# Reading an antibody interface on a Microviridae nonstructural protein, swap by swap

The target is a nonstructural protein from Microviridae sp., a member of a family of small single-stranded DNA phages; the sequence shown may be one domain of it. Its site poses a mixed chemical problem. Target M20, L22, V25, M29, F32 and M45 offer greasy surface, but target R30, D34 and E35 sit among them, each carrying a charge. A binder has to cover the first group without leaving the second poorly matched.

The starting antibody met this site through its heavy chain (HC), with no notable contact from the light chain (LC). HC F104 packed among the greasy residues, HC D52 and E111 formed salt bridges with target R30, and HC F54 covered target V25, G26 and M29. Both the structures and the verdicts here are computed: a structure prediction model's interface score, not a laboratory assay, decides whether a swap counts as good or bad. Residues are numbered sequentially along each chain.

Target sequence: MRLEIFSVFDIALGAFGRPMFLNSVGQAMRSFSDEVNRKSDDNNMYRHPEDFALFHCGTWVDDDGSFEVFDRPQRLTNAVDVLVKEN

Starting design: VH: QVQLQQSGAEVKKPGESLKISCKGSGYPFRIWIIGWVRQMPGKGLEWMGIIDLFDDDIRYSPSFQGQVTISADKSISTAYMQWSSLKASDTAMYYCARVMGNEFEGGIGEESEDFDIWGQGTMVTVSS VL: DIQMTQSPSTLSASVGDRVTITCRASQSISRYLAWYQQKPGKAPKLLIYQASSLQSGVPSRFSGSESGTEFTLTISSLQPDDFATYYCQQAGSYPRTFGQGTKLEIK

This is the structural model for those sequences.
């Protein structure tokens, strides 16, 4: 089994959030999109999408417990690019 | 509003081809998974297959493998199901549906592939 | 393929009754079980996902539970709007499979 490793980068703080381990990049993209579009006063990704981006950090492999991480996290998308605009 | 809008009802003869559509709106269509479900008149639901629009992976139920083609055009947010030669036994209601995403939380999760948004259905009638 | 066996096939009940519908998997599917409601002429609607999680917008009178390979949908106090056919669906293995359905008729 392989799990993909992701983190949301907060551009305003200059910091990555807690890592997430998911089955696929597509799963991470969908989960991130849903959270960015969750309309709530306590959700900074909805309120300030220009400050957040989703990164792919590497893979965890259960065969030997190894982490196959990239030299640098790879940007998958910015929050603004998955935000649904309603008029 | 998150929506899946399907093409209109079809009346066809055996041997004809058909391509029905499912257009998504109100969400980032091209990164989601769309599935197809058949319901023959008076019968239950049958899982036909899915297309993952993020990586273009397609999976068919063995019962439908080789019988239909699932495809999509991401530039117009539309998924398709296509028959090359219809049979009378293809008479049914065909639904497209979106696979729900996982809740956003730090940690390990698997996608359940449950259908949270459904199209209105396309009735296909095949009779001579 | 994993077979999903629903019971009963038809259930008659009165408004206000507590009703249960059961779905049994032919092998372990963990908690990956969904419940759908379908009214005549309408598309199915997701009620419960992952055996017991209530979908947003679904009334709290609906609940789900699991014990081994047996899954139960419960309506705590039946309302007129609950007249429908109910389907379970497993997502523990490919292909995904539906139960045959339970038609809930209001007396």
């Amino acid at each position: 089994m392989r799990l993909e490793i992701f983190s949301v980068f907060d551009i305003a703080l200059g910091a990555f959030g807690r890592p997430m381990f998911l089955n696929s990049v597509g799963q991470a993209m969908r989960s991130f999109s849903d959270e960015v579009n969750r309309k709530s006063d306590d959700n900074n990704m909805y309120r300030h999408p220009e400050d957040f981006a989703l990164f792919h950090c590497g893979t965890w492999v259960d065969d030997d417990g190894s982490f196959e991480v990239f030299d640098r996290p790879q940007r998958l998308t910015n929050a603004v690019d998955v935000l649904v605009k309603e008029n | 509003q998150v929506q899946l809008q399907q093409s209109g009802a079809e009346v066809k003869k055996p041997g004809e081809s058909l391509k029905i559509s499912c257009k998504g709106s109100g969400y980032p269509f091209r990164i989601w998974i769309i599935g197809w479900v058949r319901q023959m008149p008076g019968k239950g639901l049958e899982w036909m297959g899915i297309i993952d629009l993020f990586d273009d992976d397609i999976r068919y139920s063995p019962s439908f493998q080789g019988q239909v083609t699932i495809s999509a055009d991401k530039s117009i947010s539309t998924a398709y199901m296509q028959w090359s030669s219809l049979k009378a036994s293809d008479t049914a209601m065909y639904y497209c549906a979106r696979v729900m995403g996982n809740e956003f939380e730090g940690g390990i999760g698997e996608e359940s592939e449950d259908f949270d948004i459904w199209g209105q259905g396309t009735m296909v009638t095949v009779s001579s | 393929d994993i077979q999903m066996t629903q019971s009963p096939s038809t259930l008659s009940a009165s408004v206000g009754d507590r009703v249960t519908i059961t779905c049994r998997a032919s092998q372990s599917i963990s908690r990956y079980l969904a419940w759908y409601q379908q009214k005549p002429g309408k598309a199915p609607k997701l009620l419960i996902y992952q055996a017991s999680s209530l979908q947003s917008g679904v009334p709290s009178r609906f609940s789900g539970s699991e014990s081994g390979t047996e899954f139960t949908l419960t309506i705590s106090s039946l309302q007129p709007d609950d007249f429908a056919t109910y389907y379970c669906q497993q997502a523990g293995s490919y292909p995904r499979t539906f139960g045959q359905g339970t038609k809930l008729e209001i007396k």

## HC W32Y, N102P and G107T

This variant combined three swaps, W32Y in CDR-H1 with N102P and G107T in CDR-H3, and it ranked better than the starting design. W32 had packed on target R30 and D34. Y32 kept both contacts, added target S33, and made side-chain H-bonds to S33 and D34. P102 packed on target L22, Q27 and S31, where N102 had reached only Q27, while T107 lost a backbone H-bond with target F21. A likely reason for the gain is that tyrosine pairs an aromatic ring with a hydroxyl, which suits a polar patch, though the three swaps were not separated. All three were carried forward into the new incumbent.

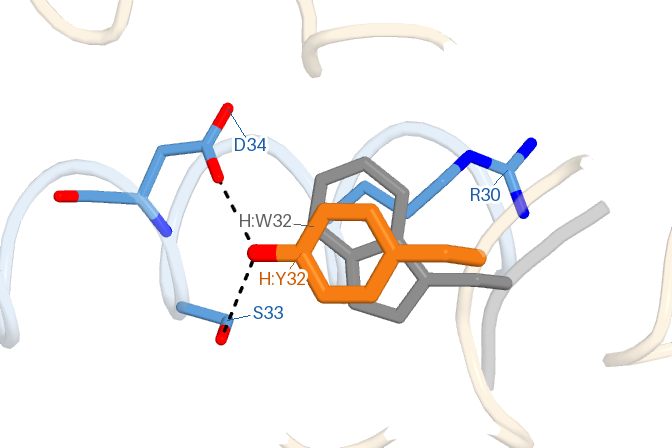
HC W32Y beside target R30, S33 and D34, with the old side chain in gray, the new one in orange and the target's residues in blue. Throughout, dashed lines are the polar contacts of just the one model drawn; the discussion ignores those that don't recur across predictions.

## HC G106K, E110N and E111D

Here G106K, E110N and E111D changed the CDR-H3 loop together, and the variant was predicted to weaken binding. In the incumbent, E111 packed on target Q27 and R30 and formed a salt bridge with R30. D111 only grazed target N23 and Q27. K106 and N110 made slight contacts, as G106 and E110 had. Aspartate carries the same charge as glutamate on a shorter side chain, which may be why the salt bridge was lost. The incumbent stayed as it was.

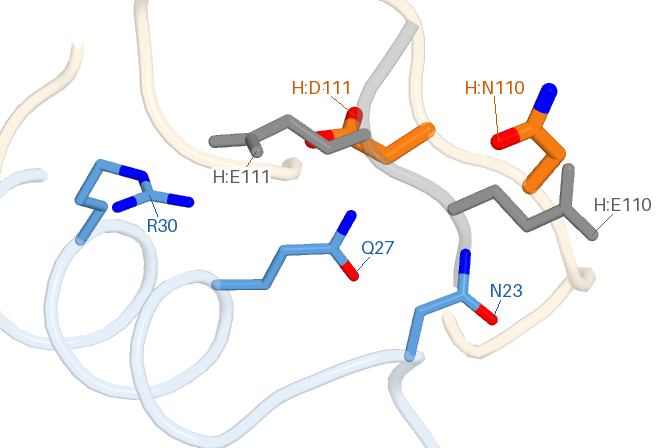
HC E111D and E110N beside target N23, Q27 and R30.

## HC Y32D, I108L and G109T

With Y32D, I108L and G109T in place, the variant ranked far worse. The model gave no pose it could trust, so only the incumbent's contacts can be discussed. Y32 packed on target R30, S33 and D34 and hydrogen-bonded to the last two; I108 packed on target F21, and G109 shared a backbone H-bond with F21. D32 would bring a negative charge toward target D34 and give up the aromatic ring, a plausible liability, but the other two swaps may have contributed. None was kept.

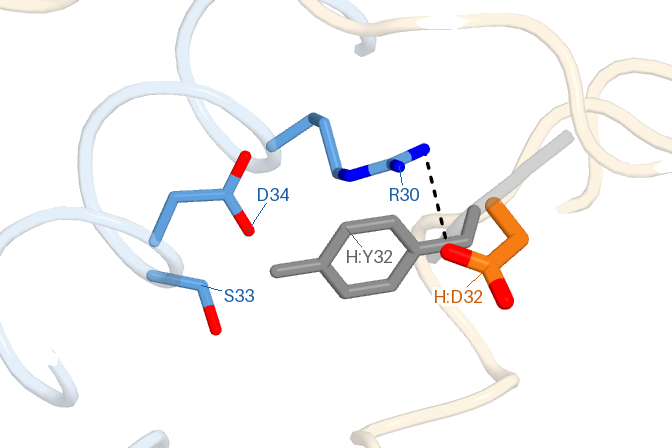
HC Y32D beside target R30, S33 and D34.

## HC I31V, R98Y and E111G

The next variant carried I31V, R98Y and E111G, and it was predicted to be severely harmful. Again there was no reliable pose. In the incumbent, I31 packed on target M29 and made a backbone H-bond to target R30, R98 formed a salt bridge with target D34, and E111 formed one with target R30. Neither tyrosine nor glycine carries a charge, so both salt bridges would have been unavailable. That may have mattered, but the result cannot be divided among the swaps. The incumbent was unchanged.

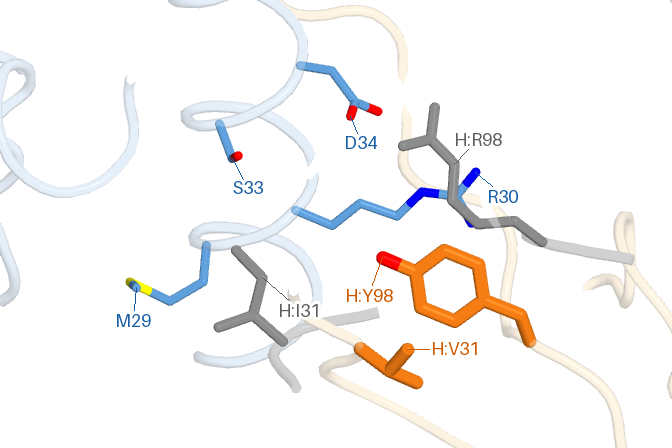
HC I31V and R98Y beside target M29, R30, S33 and D34.

## HC Y27F, Y32Q, P102H and F104L

Four swaps came together in this variant, Y27F, Y32Q, P102H and F104L, and it ranked far below the incumbent. F104 had packed on target V8, M20, F32, E35 and M45; L104 held only M20 and F32 of these and added S31. Q32 merely brushed target R30, losing the H-bonds of Y32. H102 kept its backbone H-bond to target S31 but not the packing of P102, and F27 touched target V84 as lightly as Y27 had. Leucine is smaller than phenylalanine and probably filled the greasy pocket less well. The incumbent carried on without these swaps.

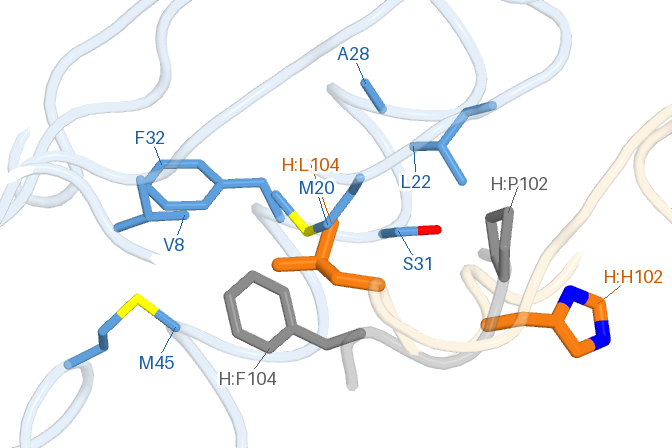
HC F104L and P102H beside target V8, M20, L22, A28, S31, F32 and M45.

## HC G26D, P102Y, F104V and G106E

G26D, P102Y, F104V and G106E made up the next variant, whose predicted binding was much weaker. V104 packed on target M20 alone, a steep loss from the five residues under F104. Y102 kept the backbone H-bond to target S31 but lost the packing on L22, Q27 and S31. D26 still only grazed target V84, E106 found no steady partner, and G109 gained a backbone H-bond to target Q27. The small size of valine at 104 is the simplest explanation, though not an isolated one. The incumbent remained.

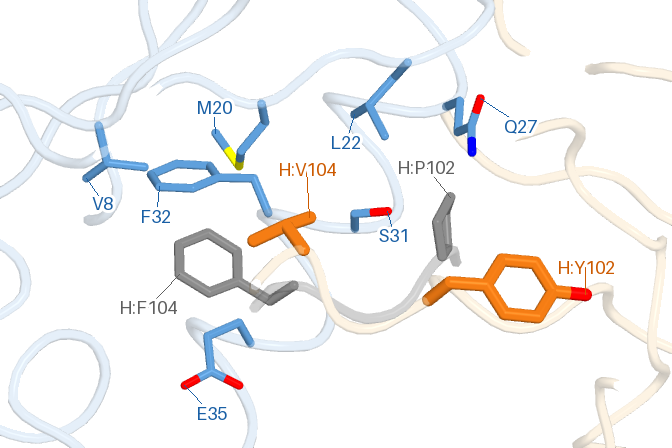
HC F104V and P102Y beside target V8, M20, L22, Q27, S31, F32 and E35.

## HC D52M, G101L, T107I and G109Q

This variant joined D52M in CDR-H2 to G101L, T107I and G109Q in CDR-H3, and it was predicted to be strongly harmful. No dependable pose emerged. The incumbent had a salt bridge from D52 to target R30, a backbone H-bond from G101 to target D34 and another between G109 and target F21. Methionine has no charge to offer target R30, so the loss of that salt bridge is a reasonable suspect among four. The incumbent kept its place.

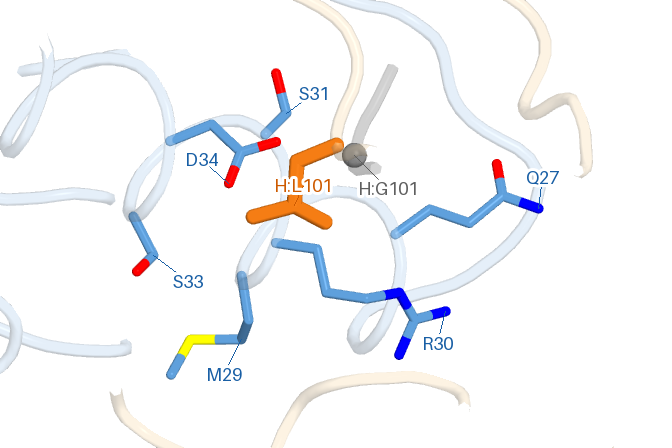
HC G101L, with the variant laid onto the earlier design's pose, beside target Q27, M29, R30, S31, S33 and D34.

## HC Y32L, I33D and G109R

Y32L, I33D and G109R were tried together, and the variant ranked far worse. Its pose was too uncertain to interpret. Y32 had packed on target R30, S33 and D34 with H-bonds to S33 and D34, I33 had packed on target R30, and G109 had shared a backbone H-bond with target F21. Leucine has neither the ring nor the hydroxyl of tyrosine, which probably hurt, although the share of each swap is unknown. Nothing was carried forward.

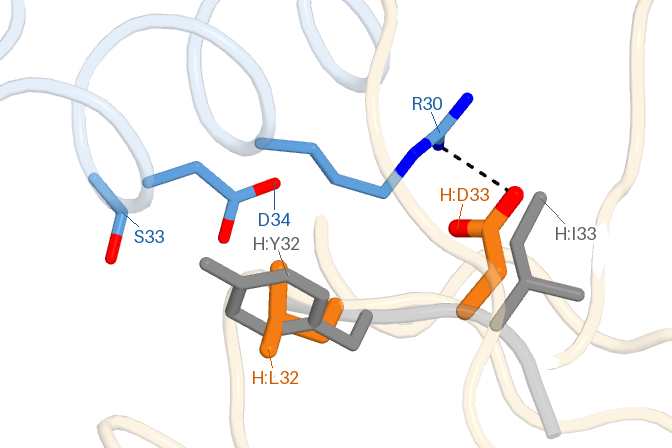
HC Y32L and I33D beside target R30, S33 and D34.

## HC R30E, G101A and I108V

With R30E, G101A and I108V, the variant was predicted to strengthen binding. HC residue 30 had no steady target contact before or after. A101 packed on target R30, replacing the backbone H-bond of G101 to target D34, and V108 touched target L3 and F21 only lightly. Elsewhere, Y32 gained a side-chain H-bond to the backbone of target R30, and F104 gained a backbone H-bond to target S31, while the salt bridge between HC R98 and target D34 was lost. The methyl group of alanine may have added useful nonpolar contact at little cost in space. All three swaps entered the incumbent.

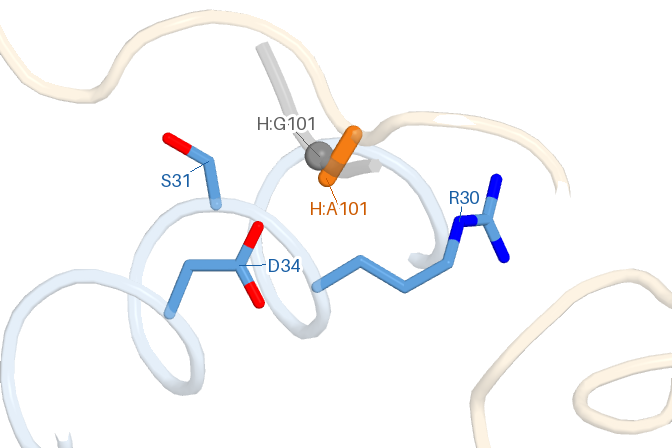
HC G101A beside target R30, S31 and D34.

## HC I33V, E110N and E111D

I33V, E110N and E111D formed a variant predicted to be harmless, ranking about level with the incumbent. V33 brushed target R30 where I33 had packed on it, and D111 gave up the salt bridge with R30 along with its contacts to target Q27. In return, N110 made backbone H-bonds to target N23 and Q27, and G109 made one to N23. These new H-bonds may have offset the losses. With no clear gain, the incumbent was retained.

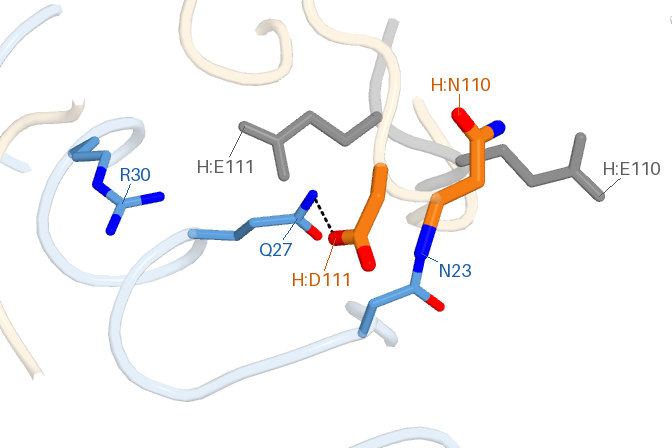
HC E111D and E110N beside target N23, Q27 and R30.

## HC G26V, D52Y, R98N and F104R

The variant bearing G26V, D52Y, R98N and F104R ranked worse, and its pose shifted. V26 packed on target V84, K85 and E86, and HC residues 24 to 27 formed new backbone H-bonds in that region. Meanwhile I31 lost its contacts with target M29 and R30, Y52 lost the salt bridge with R30, and R104 kept only target M20. Placing a charged arginine where phenylalanine had met greasy surface probably cost more than the new contacts returned. The swaps were dropped.

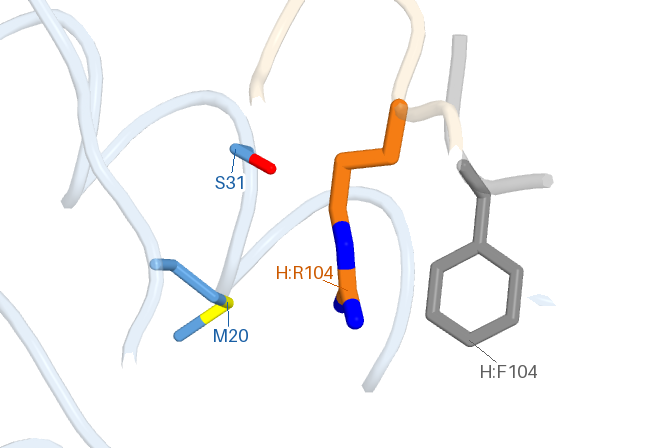
HC F104R beside target M20 and S31, with the old binder laid onto the new pose.

## HC Y32V, F104E and G106I

Y32V, F104E and G106I gave a variant that was predicted to be highly damaging. The model could not settle on a pose. The incumbent's Y32 had hydrogen-bonded to target S33, D34 and the backbone of R30, and F104 had packed on target V8, M20, F32, E35 and M45. E104 would put a negative charge near target E35 and among greasy side chains, a likely problem, but V32 also removed a ring and a hydroxyl. The incumbent held.

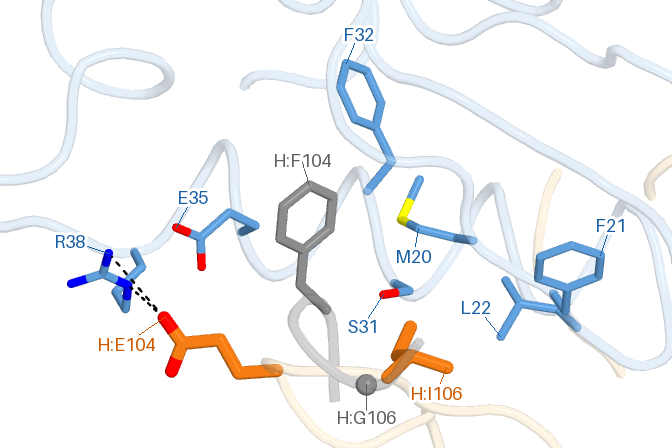
HC F104E and G106I beside target M20, F21, L22, S31, F32, E35 and R38.

## HC I33V, E105G, G106K and G109D

I33V, E105G, G106K and G109D together made a variant that ranked better. The listed contacts explain this only partly. V33 and D109 touched target R30 and N23 lightly, K106 grazed F21 and L22, and P102 stopped packing on L22. The backbone H-bond to target F21 passed from HC positions 107 and 109 to V108. One plausible benefit is that E105G removed a negative charge close to target E35. All four swaps joined the incumbent.

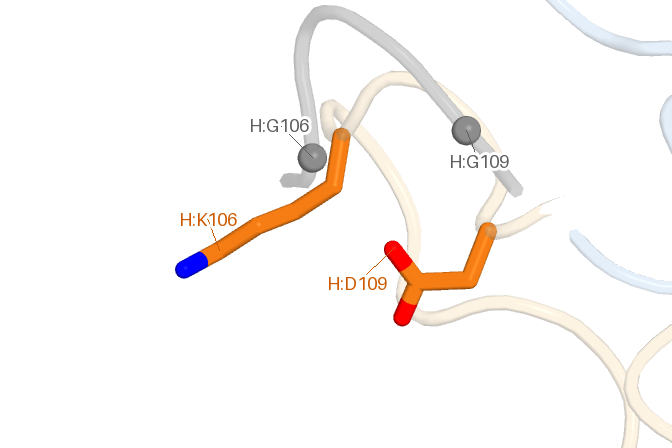
HC G109D and G106K, with the old binder laid onto the new pose and no target residue close enough to be drawn.

## HC Y27S, I31F and T107R

In this variant Y27S and I31F altered CDR-H1 while T107R altered CDR-H3, and predicted binding was far weaker. There were gains: S27 hydrogen-bonded to target D34, F31 packed on target M29, R30 and S33, and R98 regained its salt bridge with D34. Against these, I31's backbone H-bond to target R30 disappeared, and Y32 lost its contacts with R30 and its H-bond to S33. R107 also sat close to target R18, where like charges probably repelled. The incumbent was left intact.

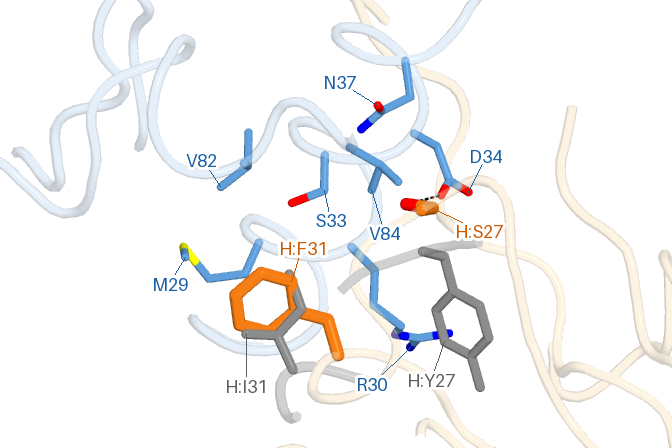
HC I31F and Y27S beside target M29, R30, S33, D34, N37, V82 and V84.

## HC G26L, P28V, D52R and F104Y

G26L, P28V, D52R and F104Y were combined next, and the variant ranked far worse. Y104 kept every listed contact of F104, and V28 still packed on target V82, so neither position shows an obvious fault. R52 lost the salt bridge with target R30 and had no steady contact. Swapping a negative charge for a positive one opposite an arginine is the likeliest cause. None of the swaps was adopted.

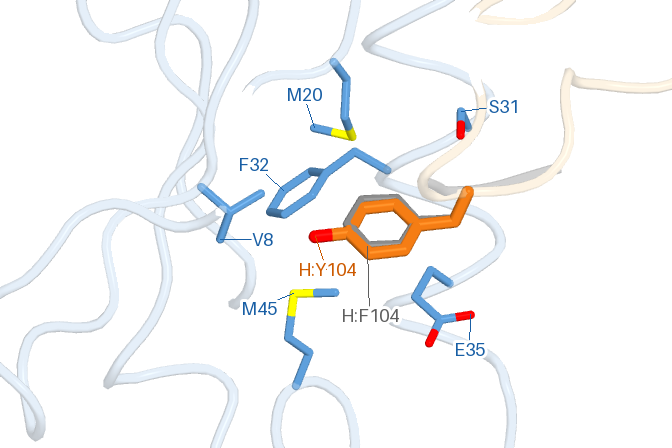
HC F104Y beside target V8, M20, S31, F32, E35 and M45.

## HC F54Q, F104M and T107V

F54Q, F104M and T107V produced a variant predicted to be harmful. F54 had packed on target V25, G26 and M29; Q54 held only G26, with a side-chain H-bond to its backbone. M104 kept most of the packing of F104 but lost target M45, and V107 no longer packed on target F21. Replacing an aromatic ring with polar glutamine on greasy surface probably contributed. The incumbent stood.

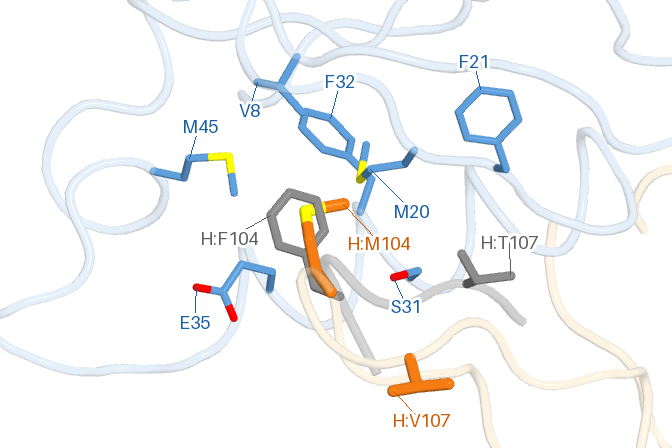
HC F104M and T107V beside target V8, M20, F21, S31, F32, E35 and M45.

## HC G26I, G105T and E110W

G26I, G105T and E110W made a variant that ranked far worse. I26 grazed target V84 just as G26 had, T105 lost a light touch on target M20, and W110 only skimmed N23 and Q27. Y32 lost its H-bond to the backbone of target R30, and V108 lost its backbone H-bond with F21. The bulk of tryptophan may have disturbed the loop, but the contacts do not fully explain so large a drop. The swaps were not kept.

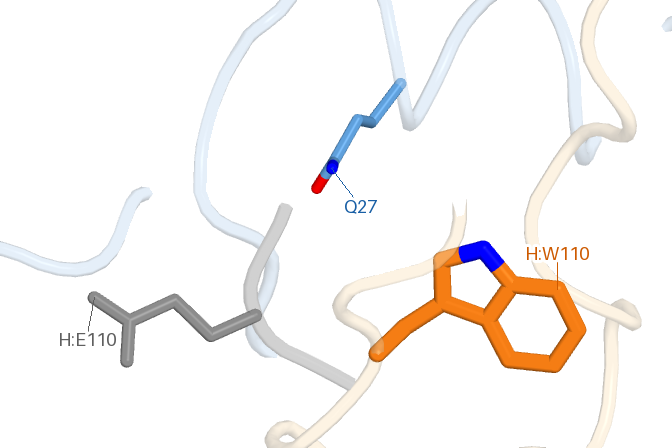
HC E110W beside target Q27, with the old binder laid onto the new pose.

## The final design

The best design was therefore the incumbent set by I33V, E105G, G106K and G109D, on top of W32Y, N102P, G107T, R30E, G101A and I108V. It ranked far better than the start, with a confidently predicted interface.

Final design: VH: QVQLQQSGAEVKKPGESLKISCKGSGYPFEIYVIGWVRQMPGKGLEWMGIIDLFDDDIRYSPSFQGQVTISADKSISTAYMQWSSLKASDTAMYYCARVMAPEFGKTVDEESEDFDIWGQGTMVTVSS VL: DIQMTQSPSTLSASVGDRVTITCRASQSISRYLAWYQQKPGKAPKLLIYQASSLQSGVPSRFSGSESGTEFTLTISSLQPDDFATYYCQQAGSYPRTFGQGTKLEIK

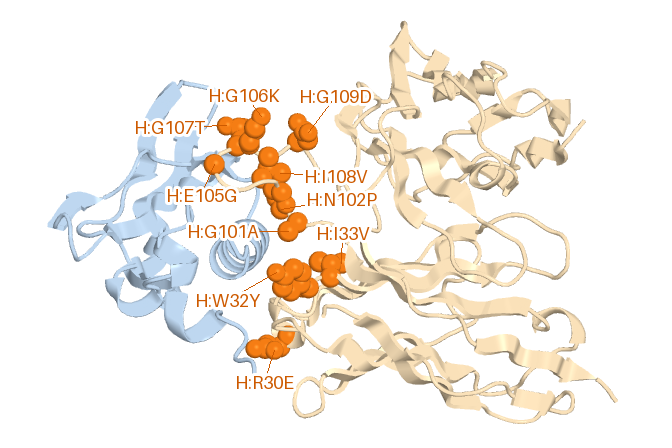
The whole final complex, with the target in pale blue, the binder in pale orange and the side chains that differ from the start as orange spheres.

## What this target wants from a binder

The predictions favor a heavy chain built around a few well-matched positions. At HC 104 they favor phenylalanine, packed among target V8, M20, F32 and M45. Every replacement came in a variant that ranked lower, whether smaller, charged or merely different, though tyrosine kept the contacts and may not have been at fault. At HC 32 they favor tyrosine, whose ring and hydroxyl together serve target R30, S33 and D34; aspartate, glutamine, leucine and valine all appeared in variants that ranked far worse.

Target R30 calls for a negative charge, best supplied by D52, since no variant without it did well. E111 is less clear: aspartate there went with one loss and one draw. I31 and F54 appear worth keeping for their nonpolar contacts, on thinner evidence.

Around these anchors, small adjustments in CDR-H3 fared best: proline at 102, alanine at 101, threonine at 107 and valine at 108. Context mattered too, as G106K appeared in both a losing and a winning group. What to avoid is a positive charge facing target R30 or R18, a negative one near target E35, and polar or undersized side chains on the greasy surface. Because the swaps always came in groups, these remain predicted preferences, not proven rules.